The target was a cohesin domain-containing protein from a Saprospiraceae bacterium, and the sequence used may be just one domain of it.

Target sequence: MRGFLFFLCLSGLLLACQNSAPASEQGAETGVTTANQPPQNPNQELRIVLGDQTVQNGQQVCVEVEVHQFQQIMSMQYTLHWDPAVLRFDEVKGMNLKDLSANNFGTNAADQGRLTFSWFDQALKSISLPDGSKIYQVCFTAVGQSGSQSPLYIDGNPVVIEISNAAGEVIGFAARRARVSIP

Starting binder, a 71-residue minibinder: DDKKEKLKRLLRFFFRFPYNPEFRELIQKEIQEFFEDNGDDDDDEEDLVELLQKLRIEKLNYYDNIPVEER

Structure prediction before any mutation:
């Protein structure tokens, strides 16, 4: 009369052990976004800074895209996001990077708070810019109520974050988000 | 050879979408057709730039048209 009760717990334990913990993002409170995949060259990193803004309801605001360590960059791609209940996308403008135009942005999901981006140096030589260079701006109309706010941030959904250099290597990436506030 | 390897890295980077096999197959087909048409003589940078521009536009148009409601 041994052994019937030892097998009843195995199936429950295996299911519980197969639950993967969600990936924890230590330091996500800083508002810094990094690439989800490790770079081929971890010694180089492109940095993007998006600046906080304040805008009255019904007014337009433009957020500049400021780059740092923009050295020998061959290509860039990523996705911009905001809260479409607070900000309505108007346009991209102020392009100040070779071969950059409105055609480098996908806008069809802008009413869902999403703007896709893809650029490369058409000369295939790479571009270097001074730190603090502003390569374009994203403009919005504030449609949220007074006291509301929206982030403006970069992630890889759906266009994954990938930056390449003159050697064709994928490099590191970090982006600081903006907060856009309607007082 | 270095030019070809640089091109292969750039194309992989541009079109790396591991969770969308249909789009990956489309991109791989376009790349394969490019190399078949140019053979081993691939010193035409203008044709390469045109391919990269086409693939960039196709990527942006593809992701612009994904339904928000996933099925």
């Amino acid at each position: 009369m041994r052994g019937f009760l030892f097998f009843l717990c195995l199936s429950g334990l295996l299911l519980a052990c197969q639950n993967s913990a969600p990936a924890s993002e230590q330091g996500a409170e800083t508002g810094v976004t990094t690439a989800n995949q490790p770079p081929q060259n971890p010694n180089q990193e492109l940095r993007i800074v998006l600046g906080d803004q304040t805008v009255q309801n019904g007014q337009q605001v433009c957020v500049e895209v400021e780059v740092h360590q923009f050295q020998q960059i061959m290509s860039m791609q990523y996705t911009l996001h905001w809260d479409p209940a607070v900000l309505r996308f108007d346009e991209v403008k102020g392009m100040n990077l070779k071969d950059l135009s409105a055609n480098n942005f996908g806008t069809n999901a802008a009413d869902q708070g999403r703007l896709t981006f893809s650029w490369f140096d058409q000369a295939l030589k790479s571009i270097s810019l001074p730190d603090g260079s502003k390569i374009y701006q994203v403009c919005f109309t504030a449609v949220g109520q007074s006291g509301s706010q929206s982030p403006l941030y970069i992630d890889g959904n759906p266009v994954v974050i990938e930056i390449s250099n003159a050697a064709g290597e994928v490099i590191g990436f970090a982006a600081r988000r903006a907060r856009v506030s309607i007082p | 050879d270095d030019k070809k390897e640089k091109l292969k890295r750039l194309l992989r980077f541009f079109f790396r979408f591991p969770y969308n096999p249909e789009f990956r197959e489309l991109i791989q087909k376009e790349i394969q057709e490019f190399f078949e048409d140019n053979g081993d003589d691939d010193d035409d940078e203008e044709d390469l730039v045109e391919l990269l521009q086409k693939l960039r536009i196709e990527k942006l148009n593809y992701y612009d048209n994904i339904p928000v409601e996933e099925r």

The site was a face of strands and loops, including target Ser75, Gln77, Thr116 to Phe120 and Glu162, flanked by the loops carrying Asn108, Leu124, Val159 and Gly168. The binder met it mainly with its first and third helices. All structures and effects described here were computed, not measured by experiment. Every mutation was in the binder, and each mutant was made from the running best and compared with it.

## Mutant 1: Tyr63Phe

Tyr63, in the third helix, packed against target Pro158 and Val159. Per the model, Tyr63Phe probably boosted affinity for the target. Phe63 kept both partners, and hydrogen bonds appeared from binder Arg56 to the target Ser118 backbone and from the backbone of binder Asp64 and Ile66 to target Arg114. This nonpolar patch may suit a ring without a hydroxyl. The mutation was carried forward.

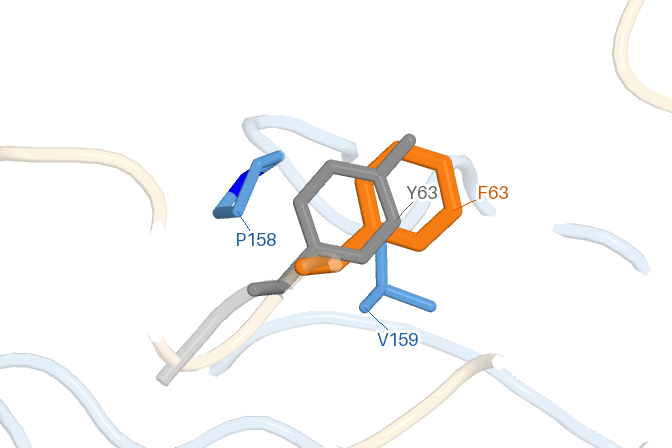
Tyr63Phe beside target Pro158 and Val159, with the old side chain in gray, the new one in orange and target residues in blue. Only one of the repeated predictions is pictured each time, with dashes for its possible hydrogen bonds; the text counts only contacts that most of the models share.

## Mutant 2: Phe15Asp/Phe63Met/Asp64Asn

Phe15 had no steady target contact, Phe63 lay on target Pro158 and Val159, and Asp64 hydrogen-bonded to target Thr107, Asn108 and Arg114. The triple mutant was likely a far poorer binder than the running best. It could not be placed confidently on the target. Losing a ring and a charge at neighboring interface positions may have hurt, but no mutation could be blamed individually.

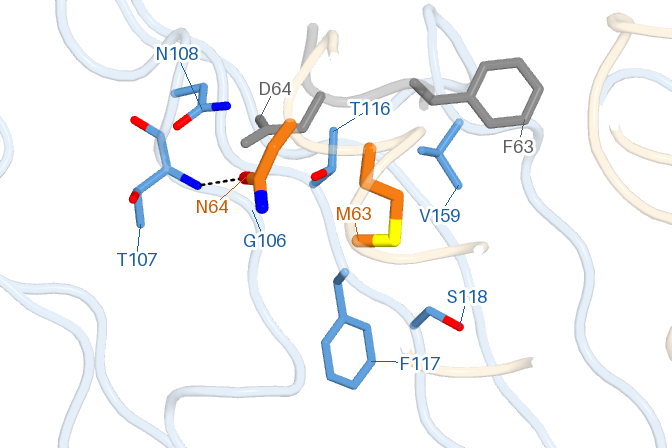
Asp64Asn and Phe63Met with target Gly106 to Asn108, Thr116 to Ser118 and Val159.

## Mutant 3: Arg16Tyr/Gln53Ser/Arg56Tyr

Arg16 formed a salt bridge with target Glu162. Gln53 and Arg56 lay against target Phe120, and Arg56 also bonded to the backbone of target Asn103 and Ser118. Binding-wise, the variant was predicted to be severely impaired. No reliable binding mode emerged. Tyrosine cannot form a salt bridge and serine has little reach, so several losses may have combined.

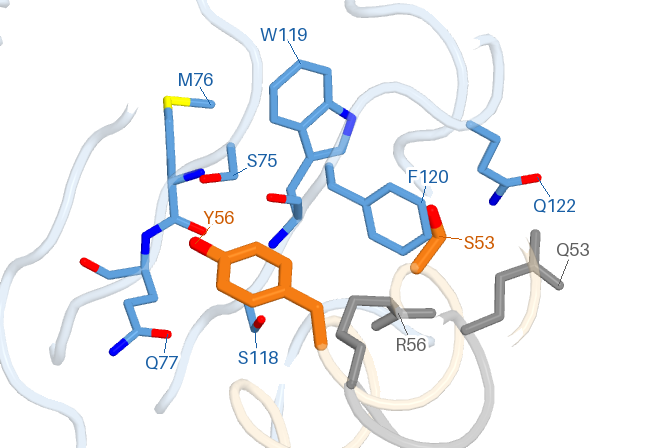
Arg56Tyr and Gln53Ser, laid onto the earlier pose, near target Gln77, Ser118, Phe120 and Gln122.

## Mutant 4: Phe17Arg/Asp64Ser

Phe17, in the loop after the first helix, had no consistent partner, while Asp64 packed and hydrogen-bonded against the target loop from Gly106 to Asn108. With Phe17Arg/Asp64Ser, the binder ended up binding much worse in the model. Its position on the target was uncertain. Short, neutral serine might not hold that loop, although the arginine could also have contributed.

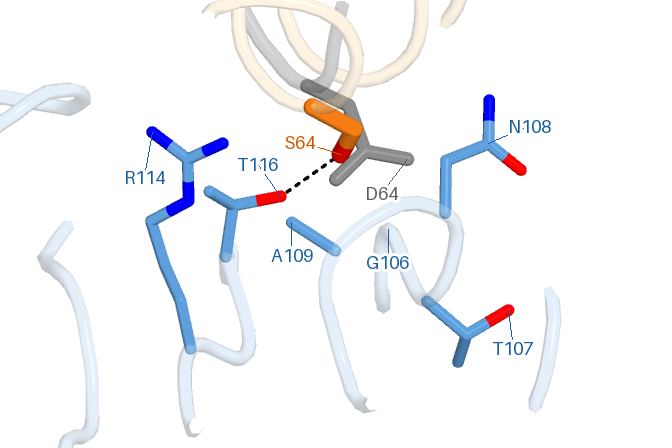
Asp64Ser with target Gly106 to Ala109, Arg114 and Thr116.

## Mutant 5: Leu7Ala/Phe13Asn/Asn20His

Leu7 and Asn20 made no lasting target contact, and Phe13 in the first helix only grazed target Ser75, Glu162, Ser164 and Glu169. The likely effect of these mutations was that binding got much stronger. The binder shifted, and Asn13 hydrogen-bonded to the target Gly168 backbone and packed on Val170. Ala7 brushed target Leu124 and His20 brushed target Pro158, while binder Lys3 and Lys6 settled on target Leu124 and Met74, respectively.

A small amide may suit exposed backbone better than a loosely seated ring, though its share of the gain was not isolated. All three mutations were kept.

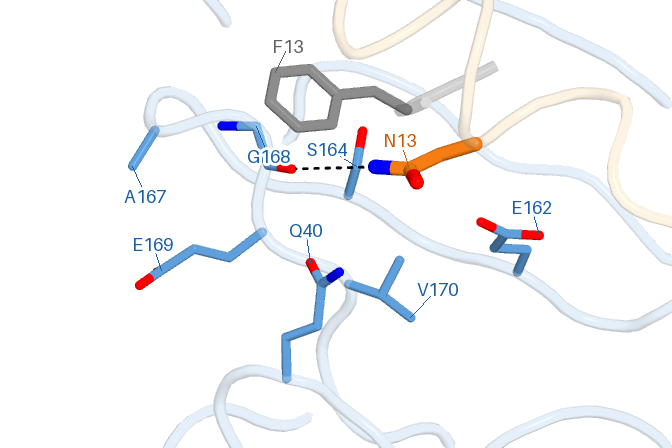
Phe13Asn with target Glu162, Ser164 and Ala167 to Val170.

## Mutant 6: Asp64Ser

Asp64 packed on target Gly106 and Asn108 and hydrogen-bonded to Thr116 and the backbone of Thr107 and Asn108. Per the model, Asp64Ser probably lowered affinity sharply. Ser64 kept the packing but exchanged those bonds for a backbone-to-backbone bond with target Ala109, and binder Phe63 and Val68 lost touch with target Arg114. A carboxylate is a good acceptor for backbone NH groups, which may explain why serine was a poor substitute.

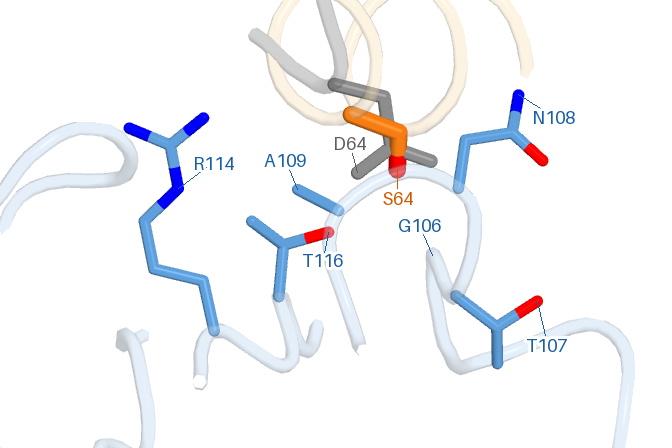
Asp64Ser beside target Gly106 to Ala109, Arg114 and Thr116.

## Mutant 7: Phe14Met/Gln53Lys

Phe14 rested on target Ser75, Gln77 and Phe120, and Gln53 on target Phe120 and Gln122. The double mutant was likely a better binder than the running best. In a shifted pose, Met14 still packed on Ser75 and Phe120, and its backbone hydrogen-bonded to Gln77. Lys53 kept the glutamine's partners. The binder's Arg16 backbone gained a bond to target Asn36, though binder Asp64 lost its bond to target Thr116.

Flexible methionine may have let the first helix settle more comfortably, but the credit could not be divided. Both mutations were carried forward.

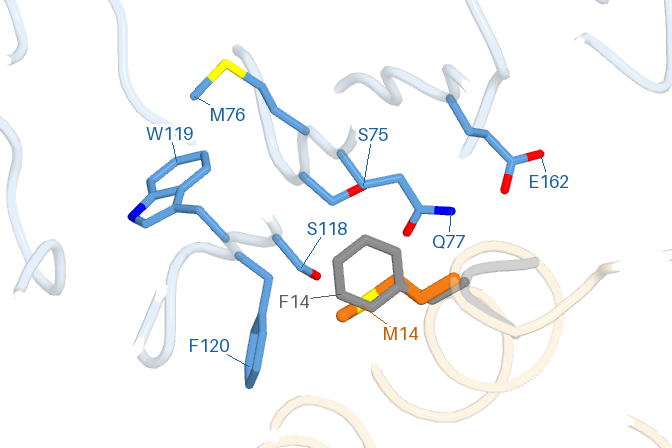
Phe14Met with target Ser75, Gln77, Phe120 and Glu162.

## Mutant 8: Arg9Lys

Arg9, in the first helix, made only glancing contact with target Ala167 and Gly168. Binding-wise, the Arg9Lys variant was predicted to be essentially unchanged. Lys9 bonded to the Ala167 backbone and packed on Gly168, while binder Arg16 lost its bond to target Asn36. Either long, positive side chain seemed adequate at this edge, and Arg9 stayed.

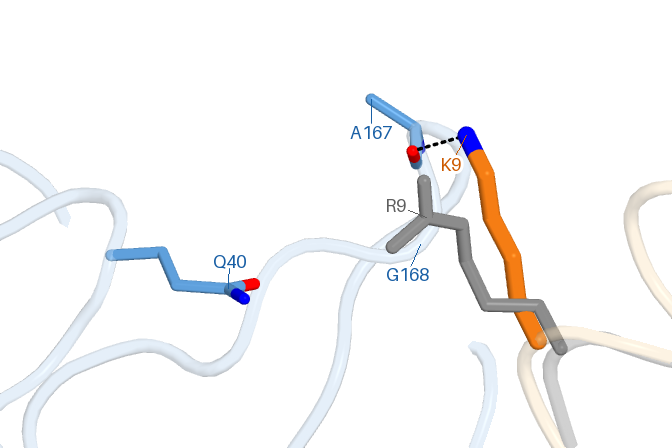
Arg9Lys near target Gln40, Ala167 and Gly168.

## Mutant 9: Met14Gln/Phe17Ile/His20Met

Met14 packed on target Ser75 and Phe120, Phe17 now lay on target Val159 and Val160, and His20 brushed target Pro158. As for this combination, the binder ended up with far weaker predicted binding. The pose moved, Gln14 only skimmed target Ser75 and Glu162, and neither Ile17 nor Met20 found a steady partner. Binder Asn13 also lost its bond to target Gly168. Lost nonpolar packing at positions 14 and 17 was a plausible cause.

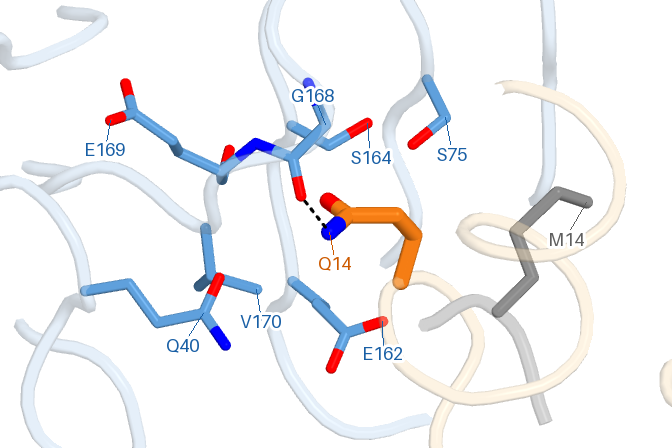
Met14Gln, with the old binder laid onto the new pose, near target Ser75, Glu162, Ser164 and Gly168.

## Mutant 10: Lys59Leu

Lys59, in the third helix, hydrogen-bonded to target Gln77 and Ser118. The likely effect of Lys59Leu was that binding got weaker. Leu59 packed on target Val159 instead, and the binder shifted. Leucine has no side-chain donor for those polar residues, and the new packing apparently did not make up the difference.

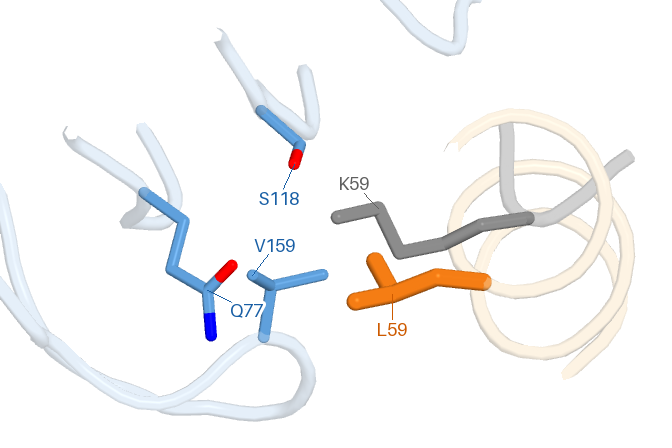
Lys59Leu with target Gln77, Ser118 and Val159.

## Mutant 11: Phe17Arg

Phe17 covered target Val159 and Val160. Per the model, Phe17Arg probably lowered affinity for the target. Arg17 formed a hydrogen bond with target Gln77 and a salt bridge with Glu162, but the pose changed and binder Met14 left target Ser75. The new polar contacts seemed to be worth less than a ring against the valines.

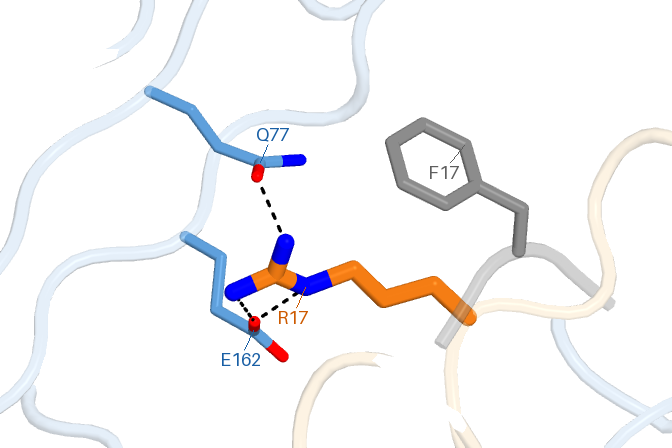
Phe17Arg, with the old binder laid onto the new pose, beside target Gln77 and Glu162.

## Mutant 12: Asn13His/Arg16Glu/Asp64Leu

Asn13 bonded to the target Gly168 backbone, Arg16 paired with target Glu162, and Asp64 held the backbone of target Thr107 and Asn108. This mutant was likely a much poorer binder than the running best. The prediction gave no dependable placement. Glu16 would put like charges together and Leu64 cannot accept side-chain hydrogen bonds, so either or both may have mattered, as might His13.

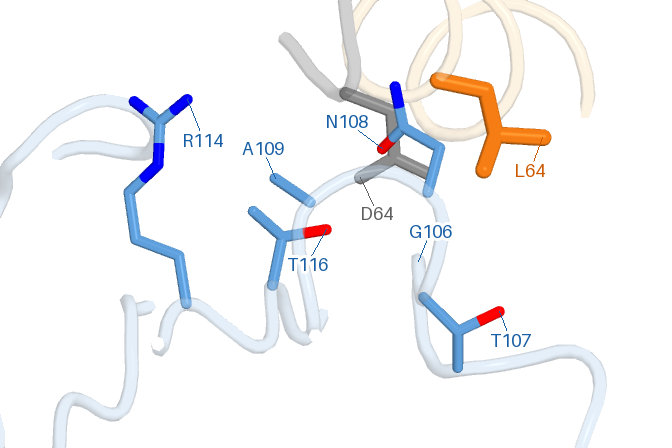
Asp64Leu with target Gly106 to Ala109, Arg114 and Thr116.

## Mutant 13: Lys3Asp/Phe17Arg

Lys3 packed on target Leu124 and Lys125, close to the latter's positive charge, and Phe17 lay on target Val159 and Val160. Binding-wise, the variant was heavily impaired in the model. Asp3 hardly reached Leu124, Arg17 only grazed target Gln37 and Val160, and binder Met14 came off target Ser75 and Phe120. The drop exceeded that for Phe17Arg alone, suggesting that lysine's length at position 3 mattered more than relieving the charge repulsion.

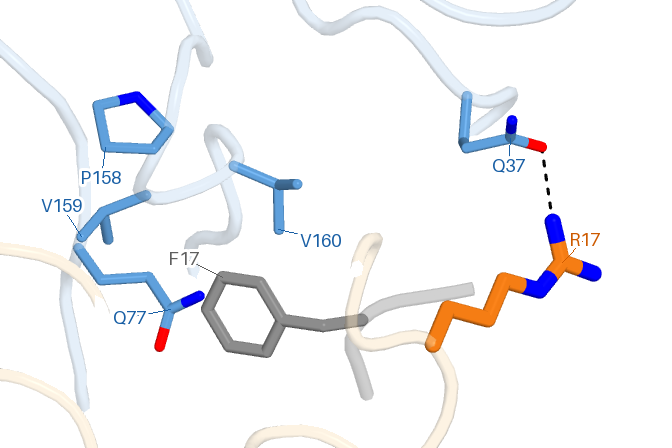
Phe17Arg near target Gln37, Gln77 and Pro158 to Val160.

## Mutant 14: Phe17Arg/Arg56Asn

Phe17 rested on target Val159 and Val160, and Arg56 on target Ser118. With Phe17Arg/Arg56Asn, the binder ended up binding far worse, according to the prediction. In a shifted pose, Arg17 bonded to target Gln37, while Asn56 bonded to Ser118 and packed on target Phe120. Asn56 appeared to add to the cost of Phe17Arg, which its own contacts did not explain.

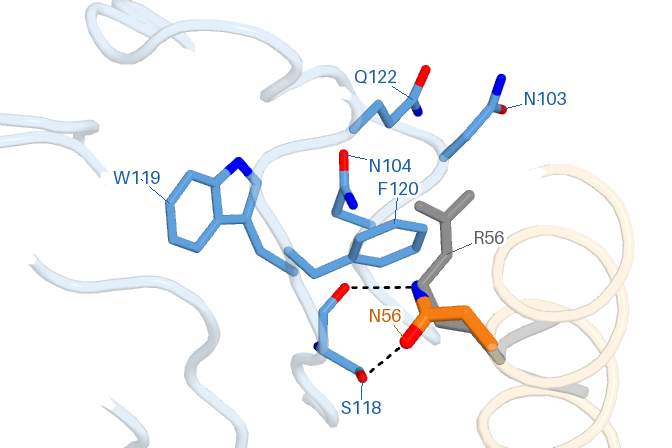
Arg56Asn with target Asn103, Asn104, Ser118 and Phe120.

## Mutant 15: Pro18Ser/Arg71Met

Pro18 packed against target Asn36, and the C-terminal Arg71 had no regular partner. The likely effect of Pro18Ser/Arg71Met was that binding got much weaker. Neither new residue held a target contact, the binder moved, and its Met14 left target Ser75. Proline may have kept the loop in shape, but the two mutations were not tested separately.

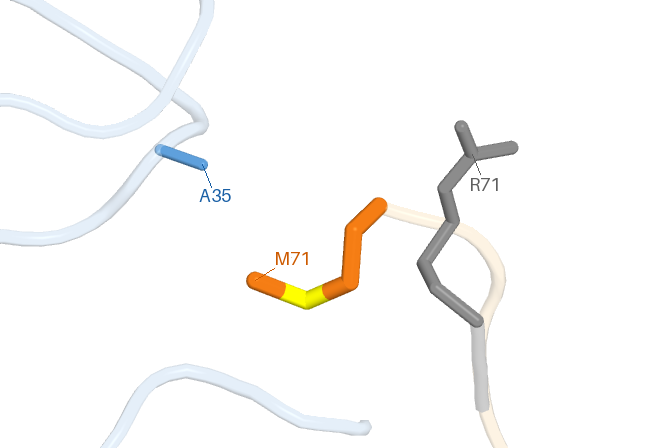
Arg71Met, with the old binder laid onto the new pose, near target Ala35.

## Mutant 16: Tyr19Pro

Tyr19, in the same loop as Pro18, made no steady contact with the target. Per the model, Tyr19Pro probably lowered affinity greatly. Pro19 made none either, yet binder Arg16 lost its bond to target Asn36, Phe17 left target Val159, and Val49 left target Phe120. Proline restricts the backbone and may have distorted the loop that presents Arg16 and Phe17.

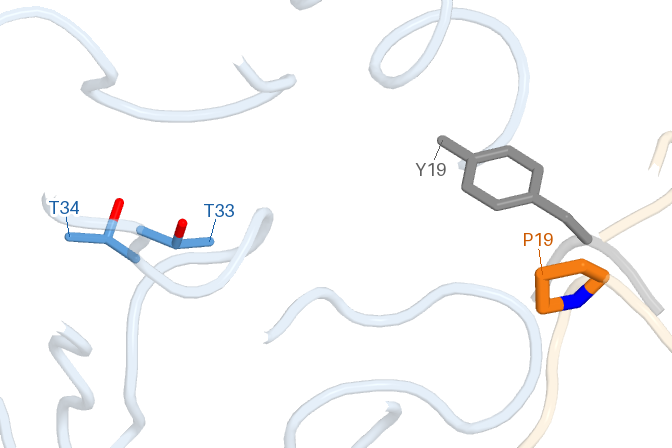
Tyr19Pro near target Thr33 and Thr34.

## The overall best design

Mutant 7 was the best design, carrying Leu7Ala/Phe13Asn/Phe14Met/Asn20His/Gln53Lys/Tyr63Phe. It was predicted to bind far better than the starting design, with a confidently modelled interface.

Final sequence: DDKKEKAKRLLRNMFRFPYHPEFRELIQKEIQEFFEDNGDDDDDEEDLVELLKKLRIEKLNYFDNIPVEER

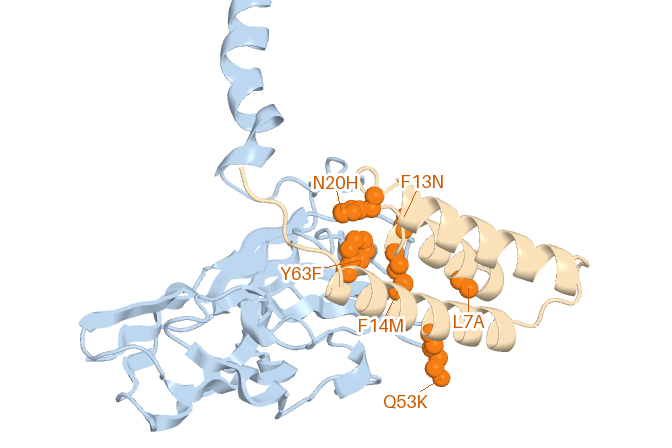
The whole final complex, with the target in pale blue, the binder in pale orange and side chains that differ from the start as orange spheres.

## What this target wants

The predictions favored nonpolar cover on the target's hydrophobic patches. Binder Leu10, Met14, Val49, Leu52 and the stem of Lys53 surrounded target Phe120, and Leu60 lay across target Asn104, Phe105 and Thr116 to Ser118. Around target Pro158 to Val160, phenylalanine was favored over tyrosine at binder position 63 and over arginine at 17.

Between and around these patches, the predictions favored specific polar side chains: aspartate at 64 for the backbone of target Thr107 and Asn108, and lysine at 59 for target Gln77 and Ser118. With support only from combined mutations, they also favored asparagine at 13 for target Gly168, arginine at 16 for target Glu162, arginine at 56 and lysine at 3. Position 9 accepted arginine or lysine.

The predictions argued against replacing Asp64, putting leucine at 59, trading the ring at 17 for a charge, or disturbing the binder loop at Pro18 and Tyr19, where even a residue without a steady target contact mattered.